User: The target is the sulfur carrier protein ThiS: MNATAPHALRAKTRYETPTHDIEADGLRIQVNGDPREVYATTVTELVEELALDPRKVAVERNLEIVPRSLHAVTALAEGDRIELVQFVGGG
The starting design is an antibody Fv: VH: QVQLVQSGAEVKKPGASVKVSCKASGYTFIYRKIHWVRQAPGQGLEWMGWIYPLRGKTNYAQKVQGRVTMTADTSTSTAYMDLRSLRSDDTAVYYCAREGRRGPLGVWGQGTTVTVSS VL: DIVMTQTPLSLSVTPGQPASISCKSSQSLTPPFEPGFLYWYLQKPGQPPQLLIYEISNRASGVPDRFSGSGSGTDFTLKISRVEAEDVGIYYCMQAKELPLTFGQGTKVEIK

Predicted starting complex, target first:
């Protein structure tokens, strides 16, 4: 019976914040082949979390190039495989 | 549980500044943006900007650019919004709101009333 | 800036009856392969706004199933299948496609 938990929650906590905030949990992904937990929600935030220069990074997500214009709106998901290449100037 | 608790009401004169605080708890503070949204009496909602506490980056709405500074103190998990050169049309309730994985403005503070009057 | 326009601005509803709120955006909020950038908030009397619907049609945690969101492109709708007294307040749509985040003017829902 699911009515007790969802009903009780609706009766007491409707429109209120849940006890545990899963919206803030980290994601387990791979970055350049290395497993890590990240808190970023988008590619832009991942670049920031890794302290990389967003103007100098190329990003591939799950074998697909993510154009720079889409970094800010490309959501990350559990188990994503991210490849990052930072460009070095000159040469 | 996630909670945003804001500082108390303020009464200011035109030309003054106000600094509103937003203390966060229940999550890892540095990894989620804090937005600021205000609501003038009887009016709708107006976005003012965000701060990303991780490295302190900000983005400000054009209307308040040059008058606003948003900061974060990671040691106290507190975000601040400092609005300078106050005018009577800055009278509003100021809210902080935390961005979540499923979109912006998911958890809101209780609001801080700022009244600017001569 | 993306302009968000709500209609009606005020709605008086007999308890137990349905209500419908329209939100129109000045630009499409539904790109081909991304979730929609349209959100609904409820501000109950004396309270901060709270998230009701994210990404057009998903109910936020704890939101009753009598609330539903729909729409695409520039036209979006929030429906309340049976209005209850606790549903009174001001409803706002909001877009998150681009900054600044922008809201509709609000729709006040009250019981008659």
């Amino acid at each position: 019976m699911n009515a007790t938990a969802p009903h009780a929650l609706r009766a007491k906590t409707r429109y209120e914040t849940p006890t545990h905030d899963i919206e803030a949990d980290g994601l387990r992904i791979q970055v350049n082949g290395d497993p890590r937990e990240v808190y970023a929600t988008t590619v832009t935030e991942l670049v920031e979390e890794l302290a990389l220069d967003p103007r100098k990074v190329a990003v591939e997500r799950n074998l697909e190039i993510v154009p720079r214009s889409l970094h800010a709106v490309t959501a990350l998901a559990e188990g994503d495989r991210i490849e990052l290449v930072q460009f070095v100037g000159g040469g | 549980q996630v909670q945003l608790v804001q500082s108390g009401a303020e009464v200011k004169k035109p030309g003054a500044s106000v600094k509103v605080s937003c203390k966060a708890s229940g999550y890892t503070f540095i990894y989620r943006k804090i937005h600021w949204v205000r609501q003038a009496p009887g009016q709708g909602l107006e976005w003012m900007g965000w701060i990303y506490p991780l490295r302190g980056k900000t983005n400000y709405a054009q209307k308040v650019q040059g008058r606003v500074t948003m900061t974060a103190d990671t040691s106290t998990s507190t975000a601040y919004m400092d609005l300078r050169s106050l005018r009577s049309d800055d009278t509003a309730v100021y809210y902080c709101a935390r961005e979540g994985r499923r979109g912006p403005l998911g958890v809101w503070g209780q609001g801080t009333t700022v009244t600017v009057s001569s | 800036d993306i302009v968000m326009t709500q209609t009606p601005l005020s709605l008086s509803v007999t308890p137990g009856q349905p209500a419908s709120i329209s939100c129109k955006s000045s630009q499409s909020l539904t790109p081909p392969f991304e979730p929609g950038f349209l959100y609904w908030y409820l501000q109950k009397p004396g309270q901060p706004p709270q998230l009701l619907i994210y990404e057009i049609s998903n109910r936020a945690s704890g939101v009753p199933d009598r609330f539903s969101g729909s729409g695409s492109g520039t036209d979006f709708t929030l429906k309340i299948s049976r209005v209850e007294a606790e549903d009174v307040g001001i409803y706002y749509c909001m877009q998150a496609k681009e900054l600044p985040l922008t809201f509709g003017q609000g729709t006040k829902v009250e019981i008659k």
How does it sit?

Reply: The heavy-chain loops meet an acidic surface. With each chain numbered sequentially, heavy-chain Arg32 and Arg101 hydrogen-bond to the target backbone around Glu23 and Tyr39. Other basic residues form salt bridges with target Asp21, Glu45 and Glu48, while the light-chain framework surrounds target Tyr15. All structures and outcomes here are computed predictions, not measurements.

User: What does heavy-chain p.Arg32Ser + p.Arg101Tyr with light-chain p.Ser61Met do?

Reply: It ranks far worse than the start. Both backbone-binding arginines go, the serine against target Pro18 is replaced, and no reliable pose emerges. No single edit can be blamed.

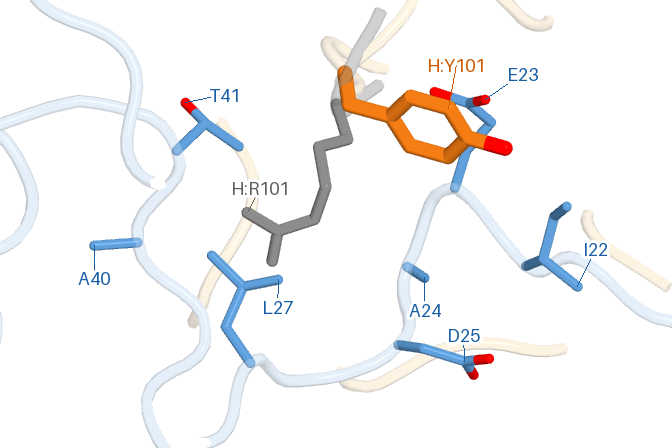
Heavy-chain p.Arg101Tyr is overlaid on the earlier pose, old side chain gray and new orange, with target residues including Glu23 and Asp25 in blue. Here and below, any dashes link polar atoms that lie close in one sampled model; the text counts only contacts that most of the models share.

User: And heavy-chain p.Lys57Arg + p.Gly100Ser with light-chain p.Phe33Gly?

Reply: This step ranks about the same, so the start remains the incumbent. Heavy-chain Arg57 keeps the salt bridge to target Glu48, although heavy-chain Arg55 loses its own. The other edited positions make little or no contact, before or after.

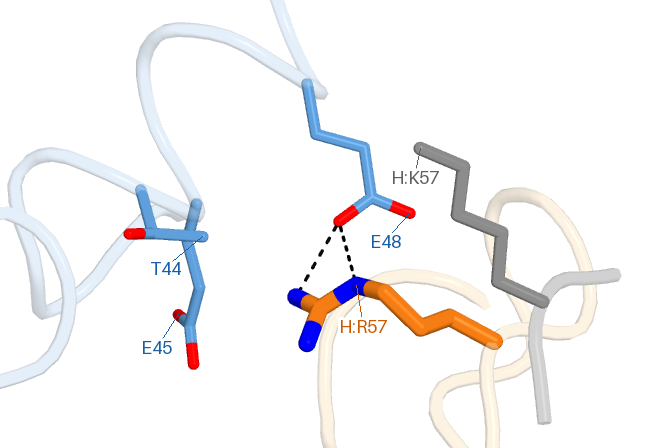
Heavy-chain p.Lys57Arg appears with target Thr44, Glu45 and Glu48.

User: What about heavy-chain p.Tyr52Phe alone?

Reply: It is predicted to weaken binding greatly. The tyrosine rests against target Glu45, and with phenylalanine the Fv cannot be placed confidently. The hydroxyl appears to matter, though packing alone does not explain why.

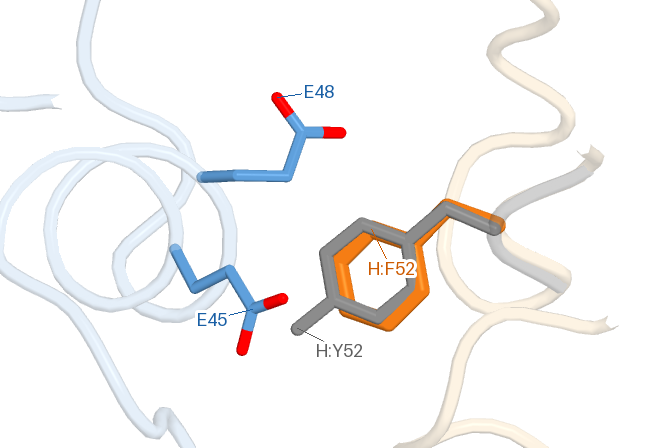
Heavy-chain p.Tyr52Phe is overlaid on the earlier pose by target Glu45 and Glu48.

User: How does heavy-chain p.Tyr31Phe + p.Tyr52Ala with light-chain p.Phe37Ile fare?

Reply: It ranks far worse, with no dependable pose. In the incumbent, heavy-chain Tyr31 lies against target Tyr39 and Glu49, while light-chain Phe37 has no lasting contact. Alanine also removes the ring beside target Glu45.

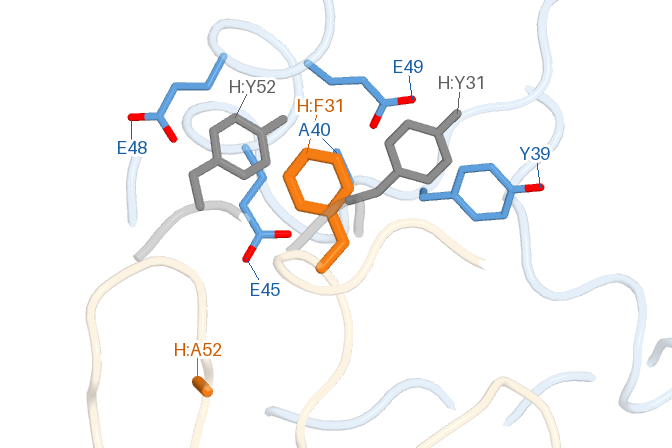
Heavy-chain p.Tyr31Phe + p.Tyr52Ala appears with target Tyr39, Glu45 and Glu49.

User: And heavy-chain p.Tyr31Phe by itself?

Reply: The modelled interface deteriorates sharply, leaving the placement uncertain. A polar ring tip may suit the surface at target Tyr39 and Glu49, although no hydrogen bond is evident there.

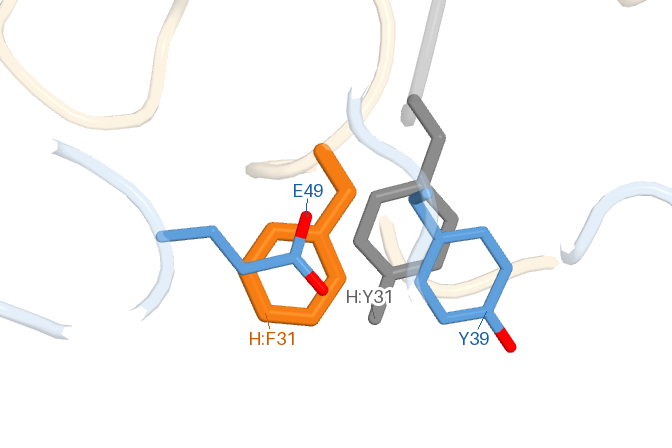
Heavy-chain p.Tyr31Phe is shown beside target Tyr39 and Glu49.

User: What follows from heavy-chain p.Arg32Trp + p.Gly100Trp + p.Arg102Tyr?

Reply: It is predicted to destabilize the complex severely. All three original residues sit by target Glu23, and the variant finds no convincing pose. Bulky aromatics plausibly crowd this spot while removing favorable positive charge.

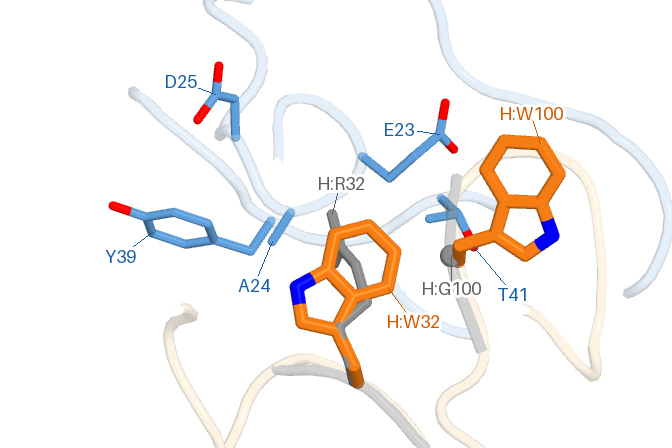
Heavy-chain p.Arg32Trp + p.Gly100Trp is overlaid on the earlier pose near target Glu23, Ala24 and Tyr39.

User: What about heavy-chain p.Arg102Asn?

Reply: It ranks far worse and cannot be placed reliably. The arginine lies against target Glu23 and hydrogen-bonds to it through its own backbone. Asparagine retains that backbone, so the lost reach or charge probably matters.

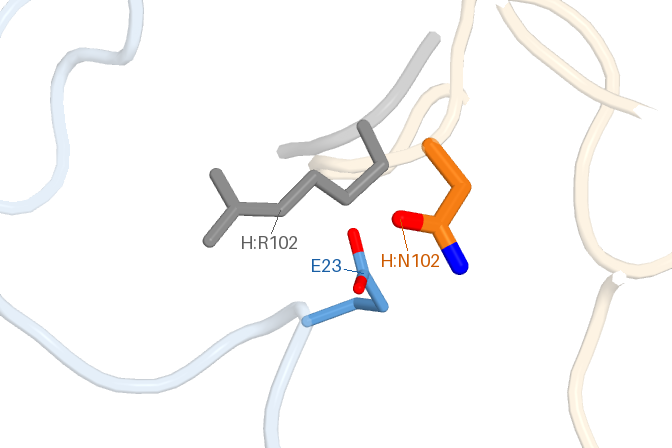
Heavy-chain p.Arg102Asn is overlaid on the earlier pose beside target Glu23.

User: And light-chain p.Thr30Val + p.Phe33Asn + p.Lys97Leu?

Reply: The modelled interface improves, and all three edits enter the incumbent. None of the old residues touches the target consistently, and afterward light-chain Leu97 only grazes target Val73. Leucine may suit that nonpolar neighbor, but the contacts leave the gain largely unexplained.

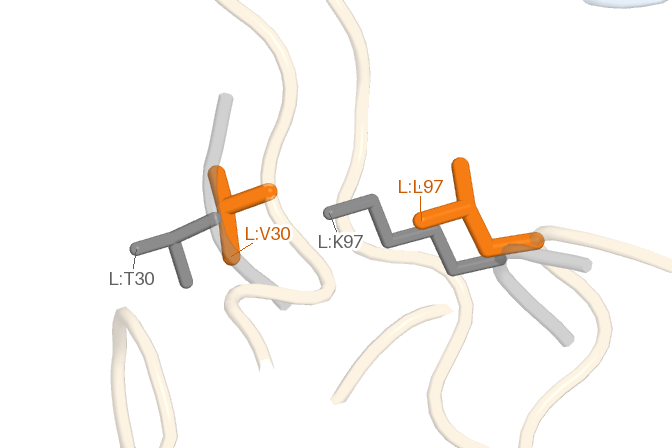
Light-chain p.Thr30Val + p.Lys97Leu is shown, with no target residue near enough to draw.

User: What does heavy-chain p.Arg101His + p.Arg102Ser with light-chain p.Ser61Gly do?

Reply: It ranks far worse than the new incumbent, with no trustworthy pose. Heavy-chain Arg101 reaches the backbone of target Asp25, Tyr39 and Ala40, and heavy-chain Arg102 now forms a salt bridge with target Glu23. Shorter, largely neutral replacements probably cannot do either job, though losing the serine beside target Pro18 may contribute.

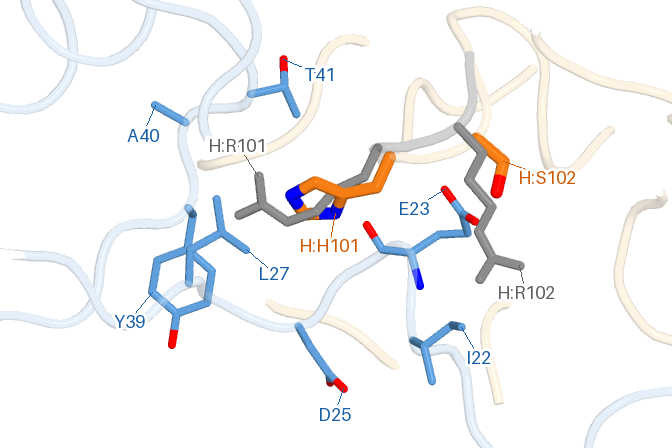
Heavy-chain p.Arg101His + p.Arg102Ser is overlaid on the earlier pose near target Glu23, Asp25 and Ala40.

User: How about heavy-chain p.Arg55Asn + p.Lys57Thr with light-chain p.Pro100Thr?

Reply: This step is predicted to be harmless, ranking about level, and is not carried forward. Both heavy-chain salt bridges to target Glu48 disappear, and the light-chain position stays out of steady contact. Those bridges seem dispensable, perhaps because water competes for the charges.

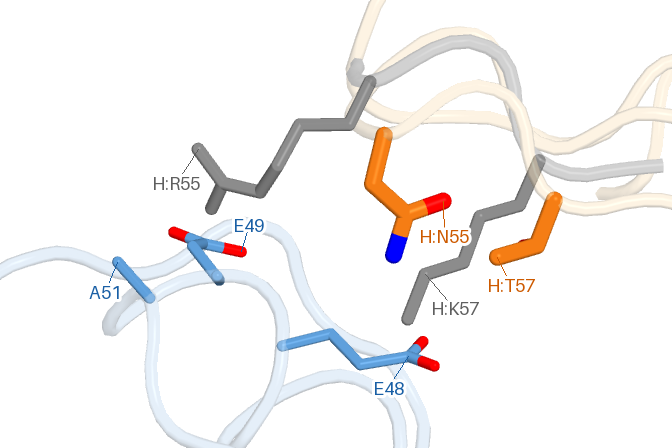
Heavy-chain p.Arg55Asn + p.Lys57Thr appears with target Glu48, Glu49 and Ala51.

User: And heavy-chain p.Arg32Asn alone?

Reply: It is predicted to weaken binding greatly, and the pose becomes uncertain. The incumbent's arginine hydrogen-bonds to the backbone of target Glu23, Asp25 and Tyr39. Asparagine can donate hydrogen bonds too, but is uncharged and probably too short to span these sites.

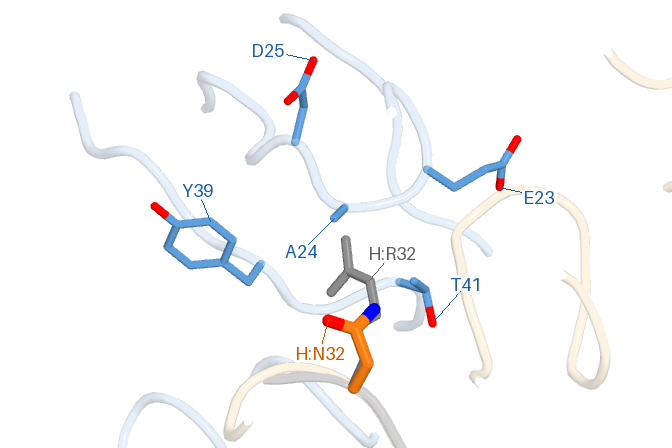
Heavy-chain p.Arg32Asn is overlaid on the earlier pose by target Glu23, Asp25 and Tyr39.

User: What does light-chain p.Phe37Ile do by itself?

Reply: It is predicted to be helpful and joins the incumbent. Both side chains contact target Val73, but light-chain Glu34 now also meets target Thr74. The smaller hydrophobic residue may let the loop settle differently in this background.

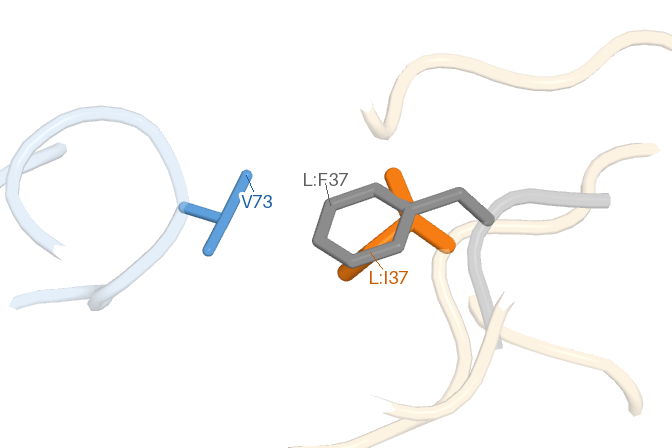
Light-chain p.Phe37Ile is shown beside target Val73.

User: What about heavy-chain p.Arg55Ser + p.Gly103Gln with light-chain p.Ile37Phe?

Reply: It ranks better and becomes the incumbent, undoing the previous edit. Heavy-chain Gln103 rests against target Glu23, where glycine makes no stable contact, while heavy-chain Ser55 gives up the arginine's hold on target Glu48. Light-chain Phe37 still meets target Val73, and light-chain Pro31 gains contact with target Leu70. A neutral polar side chain beside the target's glutamate may help, but no variant isolates it.

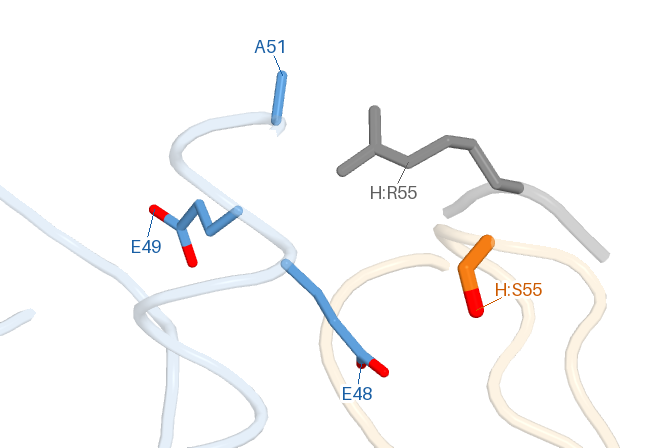
Heavy-chain p.Arg55Ser appears with target Glu48, Glu49 and Ala51.

User: And heavy-chain p.Lys57Arg + p.Gln103Glu with light-chain p.Asn33Gly?

Reply: The modelled interface deteriorates greatly, and the pose shifts. Heavy-chain Arg57 keeps the bridge to target Glu48, but heavy-chain Glu103 loses contact with target Glu23, plausibly through charge repulsion. The incumbent's hydrogen bond from light-chain Asn33 to target Glu64 also goes, so the cause may be shared.

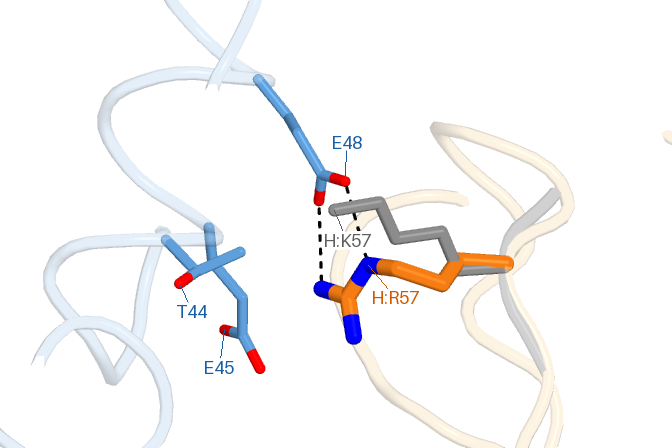
Heavy-chain p.Lys57Arg appears near target Glu45 and Glu48, with the old binder overlaid on the new pose.

User: How does heavy-chain p.Arg32Gln + p.Tyr52Phe with light-chain p.Pro31Asn fare?

Reply: It ranks far worse, without a credible pose. It replaces the backbone-binding arginine, the tyrosine at target Glu45 and the proline at target Leu70. Earlier single edits suggest that either heavy-chain change could suffice.

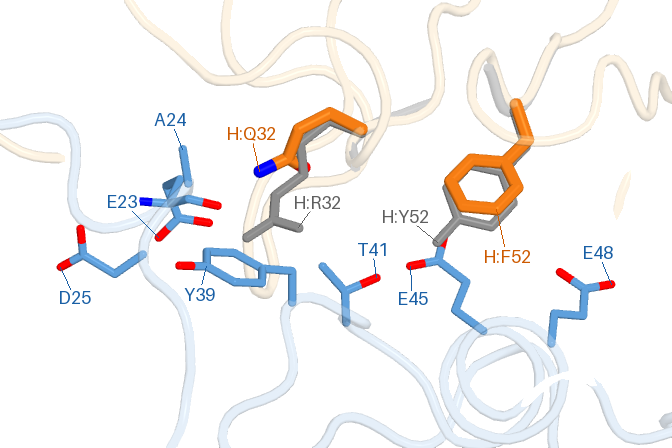
Heavy-chain p.Arg32Gln + p.Tyr52Phe is overlaid on the earlier pose near target Glu23, Tyr39 and Glu45.

User: What about heavy-chain p.Tyr31Phe + p.Glu99Tyr with light-chain p.Phe37Tyr?

Reply: It is predicted to be harmful, so the incumbent stays. Replacing heavy-chain Glu99 removes a like charge near target Glu45, but light-chain Tyr37 loses contact with target Val73. Heavy-chain Phe31 lies against target Tyr39 and Glu49 here, so losing that hydroxyl does not always cost the pose. The separate effects are unresolved.

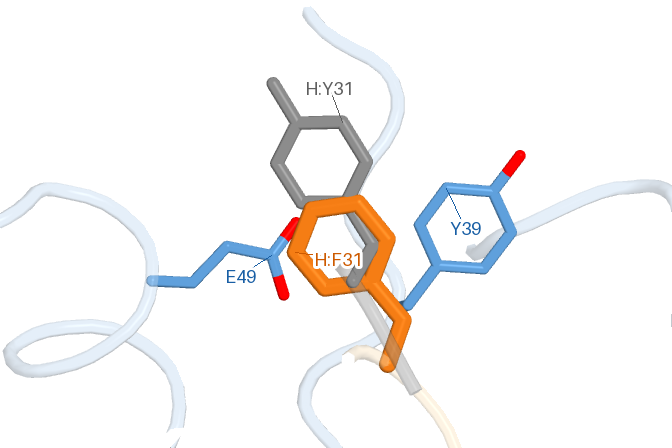
Heavy-chain p.Tyr31Phe appears with target Tyr39 and Glu49.

User: And heavy-chain p.Arg101Phe with light-chain p.Phe37Asn + p.Ser61Gln?

Reply: It is predicted to destabilize the complex severely, with no clear placement. Phenylalanine cannot reproduce the arginine's hydrogen bonds to the backbone of target Asp25 and Ala40. The light-chain edits may also disturb packing at target Val73 and Pro18.

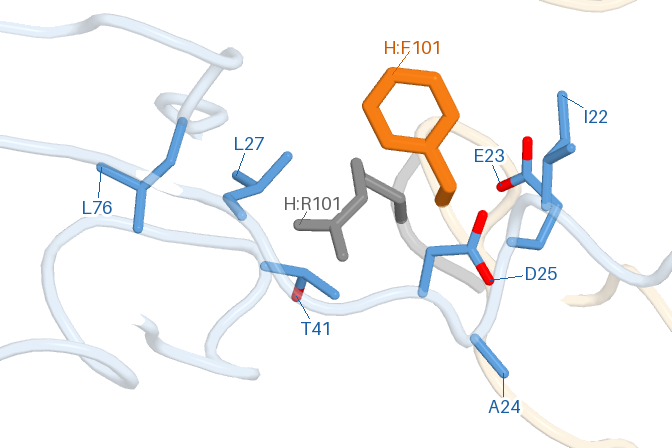
Heavy-chain p.Arg101Phe is overlaid on the earlier pose near target Glu23, Asp25 and Leu27.

User: Which design ranks best overall?

Reply: The incumbent, which ranks far better than the start: VH: QVQLVQSGAEVKKPGASVKVSCKASGYTFIYRKIHWVRQAPGQGLEWMGWIYPLSGKTNYAQKVQGRVTMTADTSTSTAYMDLRSLRSDDTAVYYCAREGRRQPLGVWGQGTTVTVSS VL: DIVMTQTPLSLSVTPGQPASISCKSSQSLVPPNEPGFLYWYLQKPGQPPQLLIYEISNRASGVPDRFSGSGSGTDFTLKISRVEAEDVGIYYCMQALELPLTFGQGTKVEIK

It carries heavy-chain p.Arg55Ser + p.Gly103Gln and light-chain p.Thr30Val + p.Phe33Asn + p.Lys97Leu. Confidence in its predicted interface is moderate.

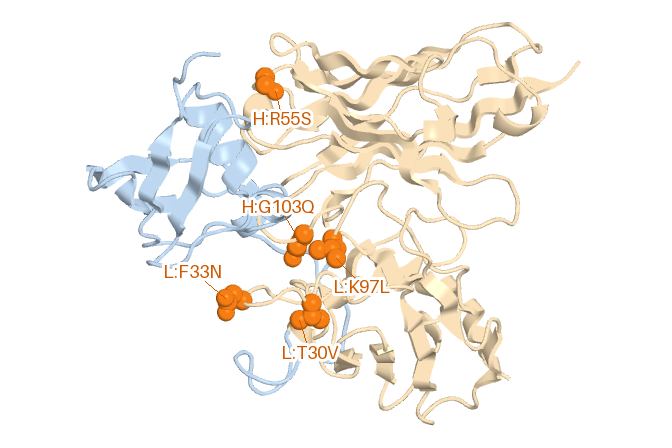
The whole final complex shows the target in pale blue and the binder in pale orange, with side chains that differ from the start as orange spheres.

User: What does this target want from a binder?

Reply: The predictions favor long, positive hydrogen-bond donors against the target backbone around Glu23 to Asp25 and Tyr39 to Ala40. Heavy-chain Arg32 and Arg101 supply them, though only Arg32 is edited alone. They also favor tyrosines at heavy-chain 31 and 52, and arginine at heavy-chain 102, at least in the starting background. Heavy-chain Lys33 and Arg98 pair with target Glu45 and Asp21, and the light-chain framework holds target Tyr15, but these contacts go untested.

The best-ranked design adds neutral amides at heavy-chain 103 and light-chain 33, facing target Glu23 and Glu64. It keeps nonpolar light-chain Pro31 and Phe37 against target Leu70 and Val73, and isoleucine also suits light-chain 37. Salt bridges to target Glu48 appear optional. The predictions disfavor variants that swap the central arginines for short or aromatic residues, strip the tyrosine hydroxyls, or put an acid beside target Glu23.